Changes to a minibinder against a nuclear transport factor 2 family protein

The target was a nuclear transport factor 2 family protein from Xanthomonadaceae.

Target sequence: MEKAKTLESRLRTFRRLVRTGLLLLALAALAACARDTPETALRAQLQRMQAAATERRAGDFMEGVSADFIGNDGMDRAALHNLMRAQVLSNSTIGVTIGPVEFEEKSGQATLRFTALLTGSQGRFIPDSAQTYSIITGWRLEDGEWRVYYAQWKPNP

Starting binder: QSDFDIYNAHVERLMRLLREAAKDGKPAMEKAFDEFMKEFMAQGNPKAEEDAEHFRPMFAQIMQ

A model of the two together, with the target as the first chain:
């Protein structure tokens, strides 16, 4: 009787400690994920848009684009969406490689500057279709998501 | 000169070398890339190892 009570008490305490420890570990993991820096979160959004473009998912790419987006020659969000759809229709394979990304944050907004290599093909190797761009982008948080509201791109020689 | 401008200059040179080598096919492009990487690493640029890790995926993408 006495040994059985002592063992049962020790097991109950151990089970409570293990459950409490597991809960604290889970809370710490959630807190760590929720504490991504603005820079880390923005770089992750850029990578998601890169993946969407590479996978020819124009709609998913456009989820990262602000409703008031302005690009080259005054291109708006609808025109950018049409450009993305045209690239998907014209190419069975799309490649997007992004070089080093320079991040600057000021006044609740951010700027990313980078070089990108864009390729498109019908399953053939075509070096002349490969083009690098110097890209400057303006970003802001909208409903907790980083969205690009401004972009200028210039083909590299 | 920013790190971005330095990287872009090397990318412009790489693309020029690869477009020229492409006239002689994929083996010539591979040789041009290897020589570019040797020359780039030998220059002793402050971020050479970091930048080199960006050139390899670019080359792989072009060679698809």
């Amino acid at each position: 009787m006495e040994k059985a009570k002592t063992l049962e008490s020790r097991l109950r305490t151990f089970r409570r400690l293990v459950r409490t420890g597991l809960l604290l570990l889970a809370l710490a993991a959630l807190a760590a994920c929720a504490r991504d820096t603005p820079e880390t979160a923005l770089r992750a959004q850029l990578q998601r848009m890169q993946a969407a473009a590479t996978e020819r998912r124009a709609g998913d790419f456009m989820e990262g684009v602000s409703a008031d987006f302005i690009g080259n020659d005054g291109m708006d969000r609808a025109a950018l969406h049409n450009l993305m759809r045209a690239q998907v229709l014209s190419n069975s394979t799309i490649g997007v490689t992004i070089g080093p990304v320079e991040f600057e944050e000021k006044s609740g907004q951010a700027t990313l500057r980078f070089t990108a290599l864009l390729t498109g093909s019908q399953g053939r190797f075509i070096p002349d279709s490969a083009q690098t761009y110097s890209i400057i982008t303006g970003w802001r948080l909208e409903d907790g998501e980083w969205r690009v509201y401004y972009a200028q791109w210039k083909p590299n020689p | 000169q920013s790190d971005f401008d330095i990287y872009n200059a090397h990318v412009e040179r790489l693309m020029r070398l690869l477009r020229e080598a492409a006239k002689d096919g994929k083996p010539a492009m591979e040789k041009a890339f290897d020589e570019f990487m040797k020359e780039f690493m030998a220059q002793g640029n402050p971020k050479a190892e970091e930048d080199a890790e960006h050139f390899r995926p670019m080359f792989a993408q072009i060679m698809q």

Every structure was predicted, and every effect rests on a computed assessment of the interface, not on a measurement.

1. The first mutant changed binder tyrosine 7 to phenylalanine and glutamine 61 to serine. Tyr7, on helix 1, lay against target Gly99, Pro100 and Thr115; Gln61, on helix 3, hydrogen-bonded to target Gly95, Thr97, Leu117 and Thr119. Their predicted effect was to strengthen binding, making this the current lead. Phe7 kept the ring's contacts, while Ser61 bonded only to Thr119, so the contacts did not explain the gain.

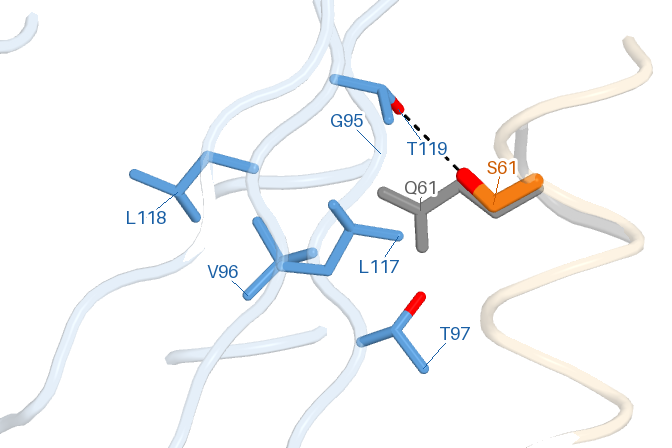
Glutamine 61 (gray) to serine (orange), with target residues including Thr97 and Thr119 in blue. These views use one predicted model apiece and draw its polar contacts as dashes; the text follows the consensus of the predictions, so the two can differ.

2. Phenylalanine 7 to valine was paired with glutamate 12 to asparagine. Phe7 had touched target Gly99, Pro100 and Thr115, and Glu12 target Pro157. Where these changes were made, predicted affinity fell sharply. No reliable bound arrangement emerged, perhaps because valine was too short to replace the ring.

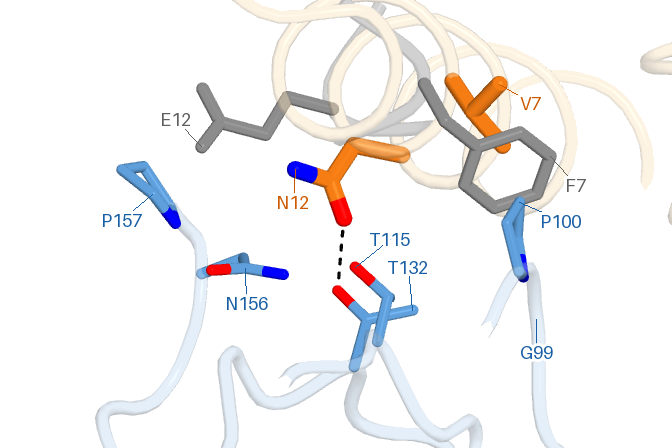
Phenylalanine 7 to valine and glutamate 12 to asparagine, near target Pro100 and Pro157.

3. Phenylalanine 7 to methionine and histidine 54 to asparagine replaced two rings resting on target Gly99 and Pro100; His54 also hydrogen-bonded to the target's Ile98 backbone. Following these changes, the modelled complex was far less stable. The binder could not be placed with confidence, suggesting that this glycine-proline loop favored flat rings.

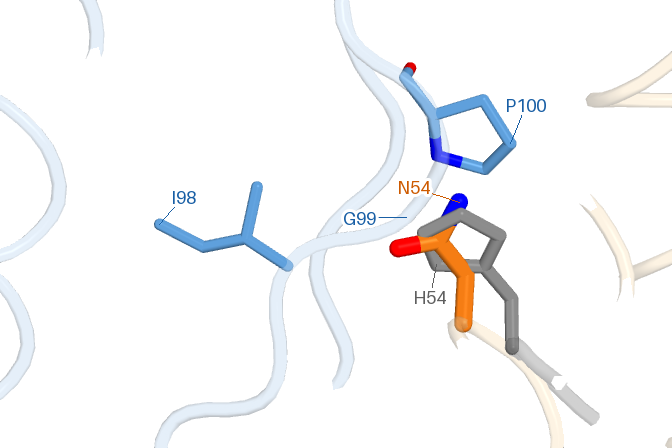
Histidine 54 to asparagine, beside target Ile98, Gly99 and Pro100.

4. This mutant combined phenylalanine 4 to methionine with phenylalanine 7 to tyrosine. Phe4 had covered target strand residues Glu102, Arg113, Phe114 and Ser134, beside Phe7's patch. In silico, the pair greatly lowered affinity. The binder shifted: Met4 reached only Glu102, Tyr7 left target Thr115, and binder Asp5 lost its salt bridge to Arg113. Phe4's ring may have anchored helix 1.

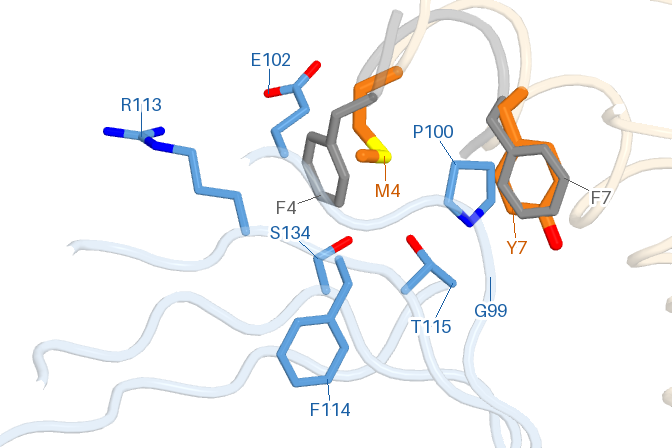
Phenylalanine 4 to methionine and phenylalanine 7 to tyrosine, near target Pro100, Glu102 and Arg113.

5. Phenylalanine 7 to tyrosine came with histidine 54 to phenylalanine, both at the target's Gly99-Pro100 loop. What they did to predicted binding was weaken it. Both rings still met the loop, but the Ile98 hydrogen bond to the target and binder Asp5's salt bridge disappeared. Histidine's polar ring nitrogens may have mattered.

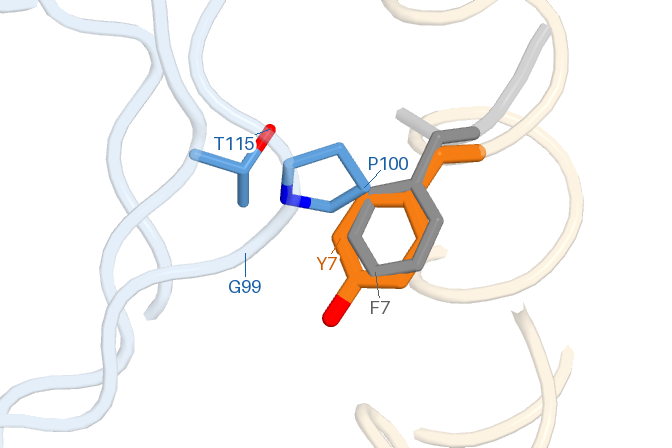
Phenylalanine 7 to tyrosine, with target Gly99, Pro100 and Thr115.

6. Glutamate 12 to glutamine accompanied serine 61 to glutamine. Glu12 had touched target Pro157, and Ser61 had bonded to target Thr119. With these changes, computed affinity climbed steeply, and the mutant became the current lead. Gln12 reached target Asn156 as well as Pro157. Gln61 regained hydrogen bonds to the target backbone at Gly95, Thr97 and Leu117, and bonded to the Thr97 and Thr119 side chains. Its long amide probably suited these strands, though neither change was tested alone.

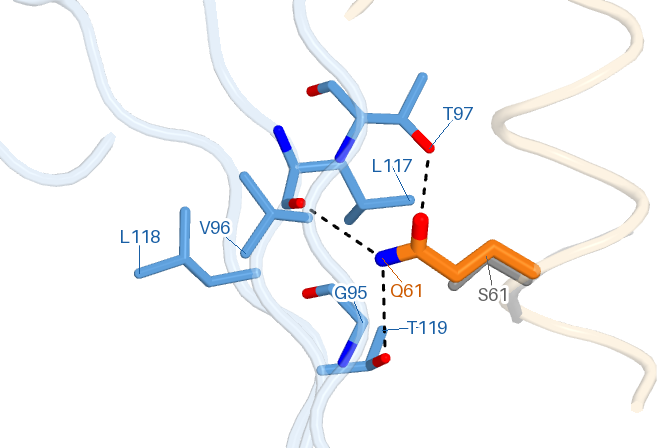
Serine 61 to glutamine, among target Gly95, Thr97, Leu117 and Thr119.

7. Serine 2 to alanine was paired with lysine 26 to glutamine. Ser2 had grazed target Glu102 and Arg113, and Lys26, on helix 2, target Phe125 and Ile126. Afterward, the predicted complex was much less stable. Neither new residue held a steady contact, and such faint losses did not explain the drop.

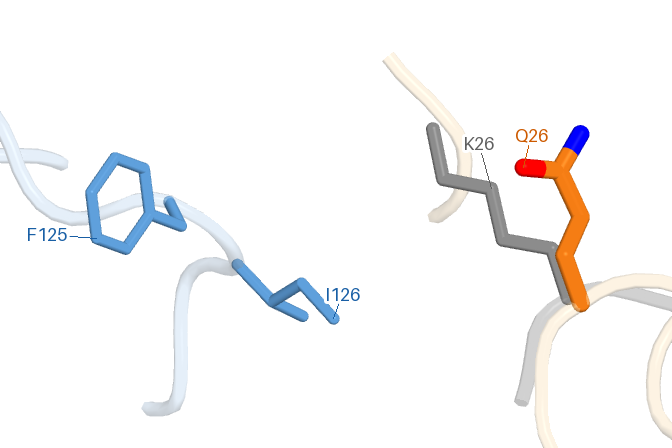
Lysine 26 to glutamine, with target Phe125 and Ile126.

8. Methionine 15 to leucine joined methionine 58 to arginine. Met15 had rested on target Thr132, and Met58 on target Thr97 and Leu117. In silico, affinity dropped heavily. No dependable binding mode was found; arginine plausibly put a charge against nonpolar Leu117.

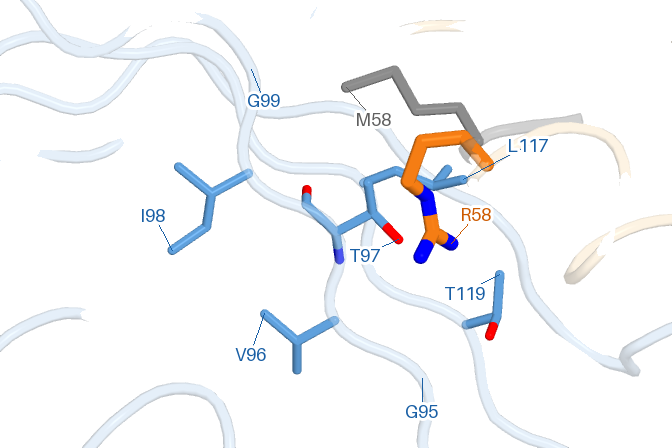
Methionine 58 to arginine, laid onto the earlier pose near target Thr97 and Leu117.

9. Methionine 58 to asparagine and isoleucine 62 to valine altered two helix 3 residues that leaned on target Leu117. Their computed effect was to weaken binding severely. The binder's placement became uncertain, possibly because the shorter side chains left that leucine uncovered.

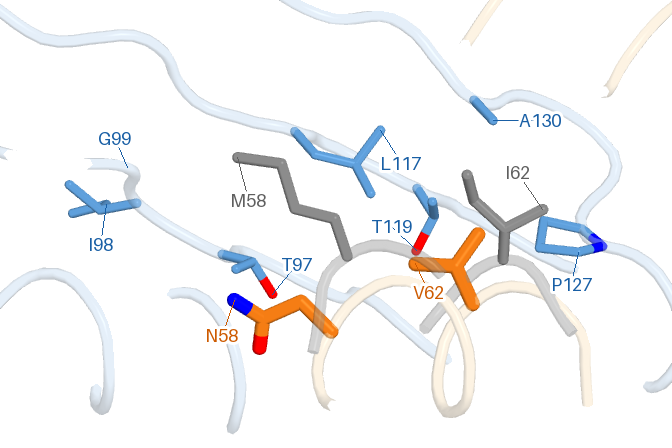
Methionine 58 to asparagine and isoleucine 62 to valine, laid onto the earlier pose near target Leu117.

10. Phenylalanine 7 to glutamate came with glutamine 64 to leucine. Phe7 had covered target Gly99, Pro100 and Thr115, while terminal Gln64 brushed target Phe125 and Ile126. Where both were changed, predicted affinity plunged. No convincing complex formed; a carboxylate was probably a poor partner for the proline ring.

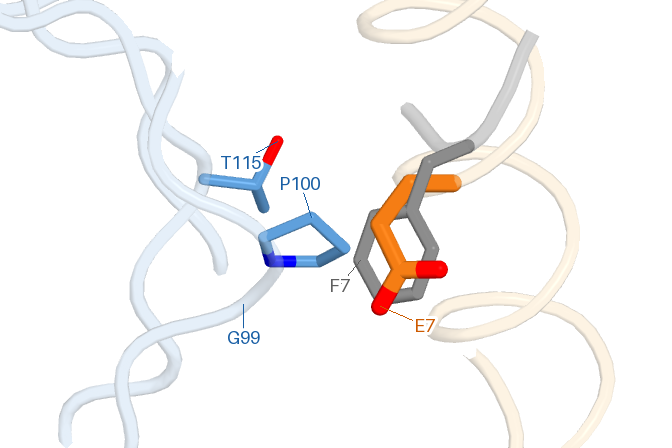
Phenylalanine 7 to glutamate, with target Gly99, Pro100 and Thr115.

11. Phenylalanine 7 to tyrosine was combined with proline 57 to lysine. Phe7 had occupied that same patch, and Pro57 had skimmed target Thr97. Following the changes, the modelled complex was about equally stable, and the current lead stayed. Tyr7 kept the ring's contacts and Lys57 remained peripheral, suggesting that either aromatic ring fitted.

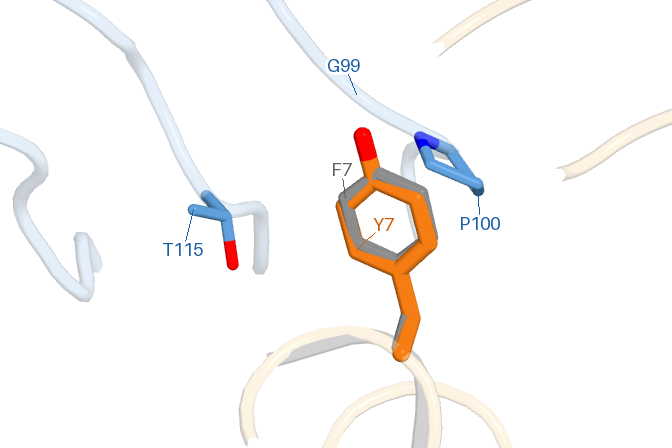
Phenylalanine 7 to tyrosine, beside target Gly99, Pro100 and Thr115.

12. Methionine 15 to threonine accompanied glutamine 61 to asparagine. Met15 had touched target Thr132, and Gln61 had bonded to the target's strands. In silico, the pair markedly reduced affinity. Thr15 hardly reached Thr132. Asn61 still bonded to target Thr97 and Thr119 but lost the backbone bonds, probably because it was one carbon shorter.

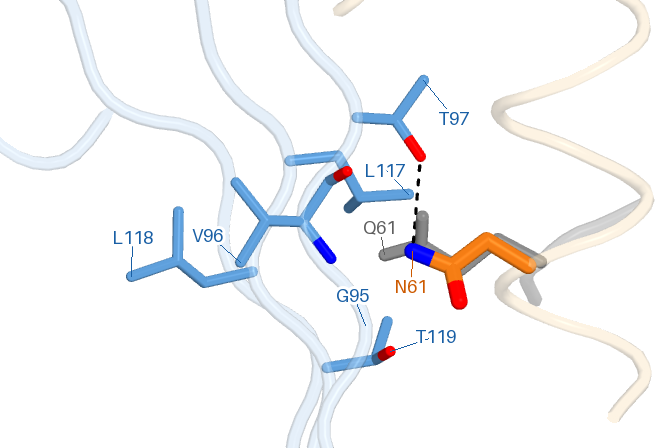
Glutamine 61 to asparagine, among target Gly95, Thr97, Leu117 and Thr119.

13. Phenylalanine 4 to leucine joined methionine 58 to threonine. Phe4 had contacted target Glu102, Arg113, Phe114 and Ser134, and Met58 target Thr97 and Leu117. What this did to predicted binding was weaken it greatly. No trustworthy placement remained, perhaps because packing thinned on two helices at once.

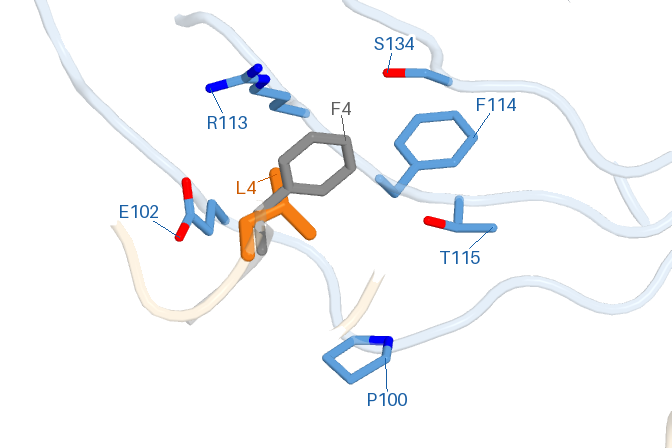
Phenylalanine 4 to leucine, laid onto the earlier pose near target Glu102, Arg113 and Phe114.

14. Proline 57 to glutamine came with alanine 60 to aspartate. Pro57 had grazed target Thr97, and Ala60 had no lasting target contact. With these changes, predicted affinity rose, and the mutant became the current lead. Neither residue gained contacts, so the interface offered no explanation. Removing proline might have steadied helix 3, but lysine there had brought no gain alongside Tyr7.

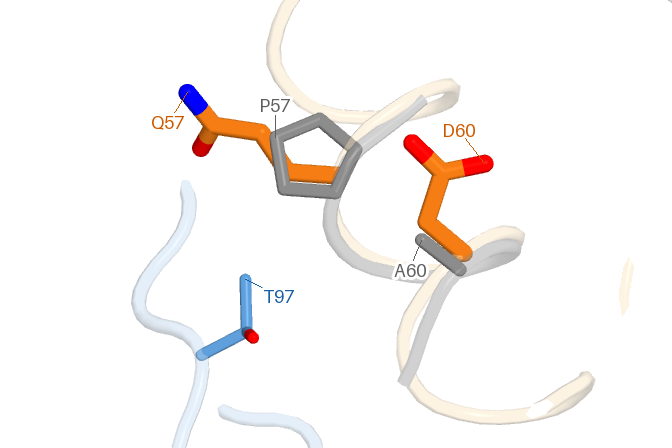
Proline 57 to glutamine and alanine 60 to aspartate, with target Thr97.

15. Serine 2 to tryptophan was paired with histidine 54 to asparagine. Ser2 had brushed target Glu102 and Arg113, and His54 had lain on target Gly99 and Pro100. Following these changes, the computed complex was far less stable. Trp2 and Asn54 made only glancing contacts, and binder Phe4 lost its packing against Glu102. Either added bulk or the missing histidine ring could have been responsible.

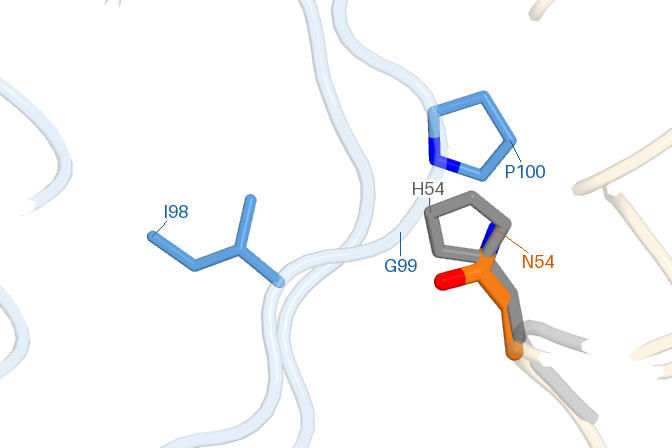
Histidine 54 to asparagine, with target Ile98, Gly99 and Pro100.

16. Glutamine 61 to phenylalanine accompanied isoleucine 62 to tyrosine. Both old residues had touched target Leu117, with Gln61 also hydrogen-bonding across the strands. In silico, affinity fell far below the current lead's. Phe61 touched only target Gly95, and Tyr62 moved to target Ala130. The rings apparently could not replace the lost bonds and leucine packing.

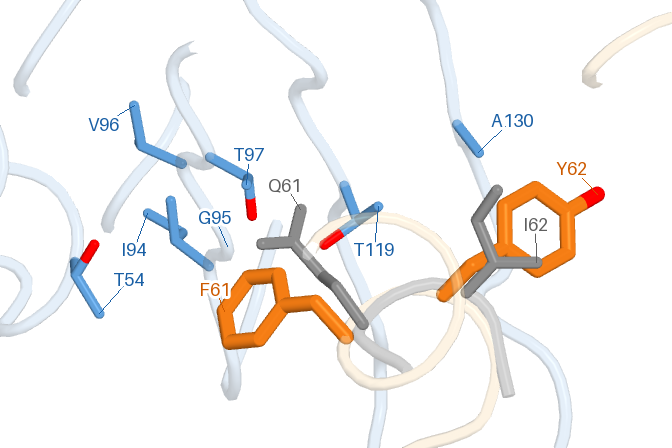
Glutamine 61 to phenylalanine and isoleucine 62 to tyrosine, near target Gly95, Thr119 and Ala130.

Mutant 14 was the best design, predicted to bind far better than the start. It carried tyrosine 7 to phenylalanine, glutamate 12 to glutamine, proline 57 to glutamine and alanine 60 to aspartate.

Final binder: QSDFDIFNAHVQRLMRLLREAAKDGKPAMEKAFDEFMKEFMAQGNPKAEEDAEHFRQMFDQIMQ

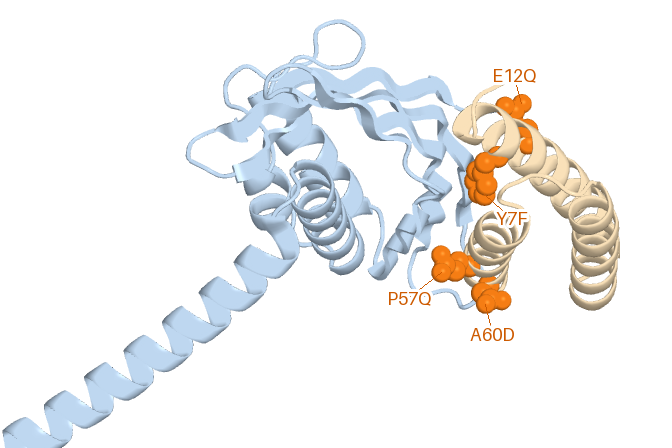
The final complex, with the target pale blue, the binder pale orange and changed side chains as orange spheres.

The predictions favored an interface carried by helices 1 and 3, although paired changes left each residue's role an inference. On helix 1, they favored Phe4 against target Arg113 and Phe114, and an aromatic ring at position 7 over target Gly99 and Pro100. In support, binder Asp5 paired with target Arg113, Asn8 bonded to target Thr115 and Ser134, Gln12 met target Pro157, and Met15 covered target Thr132. On helix 3, they favored His54 beside the glycine-proline loop, nonpolar Met58 and Ile62 on target Leu117, and a glutamine at 61, long enough to bond to the target backbone. They disfavored mutants that removed rings at 4, 7 or 54, put short or charged residues at 58, or placed bulky rings at 61 and 62.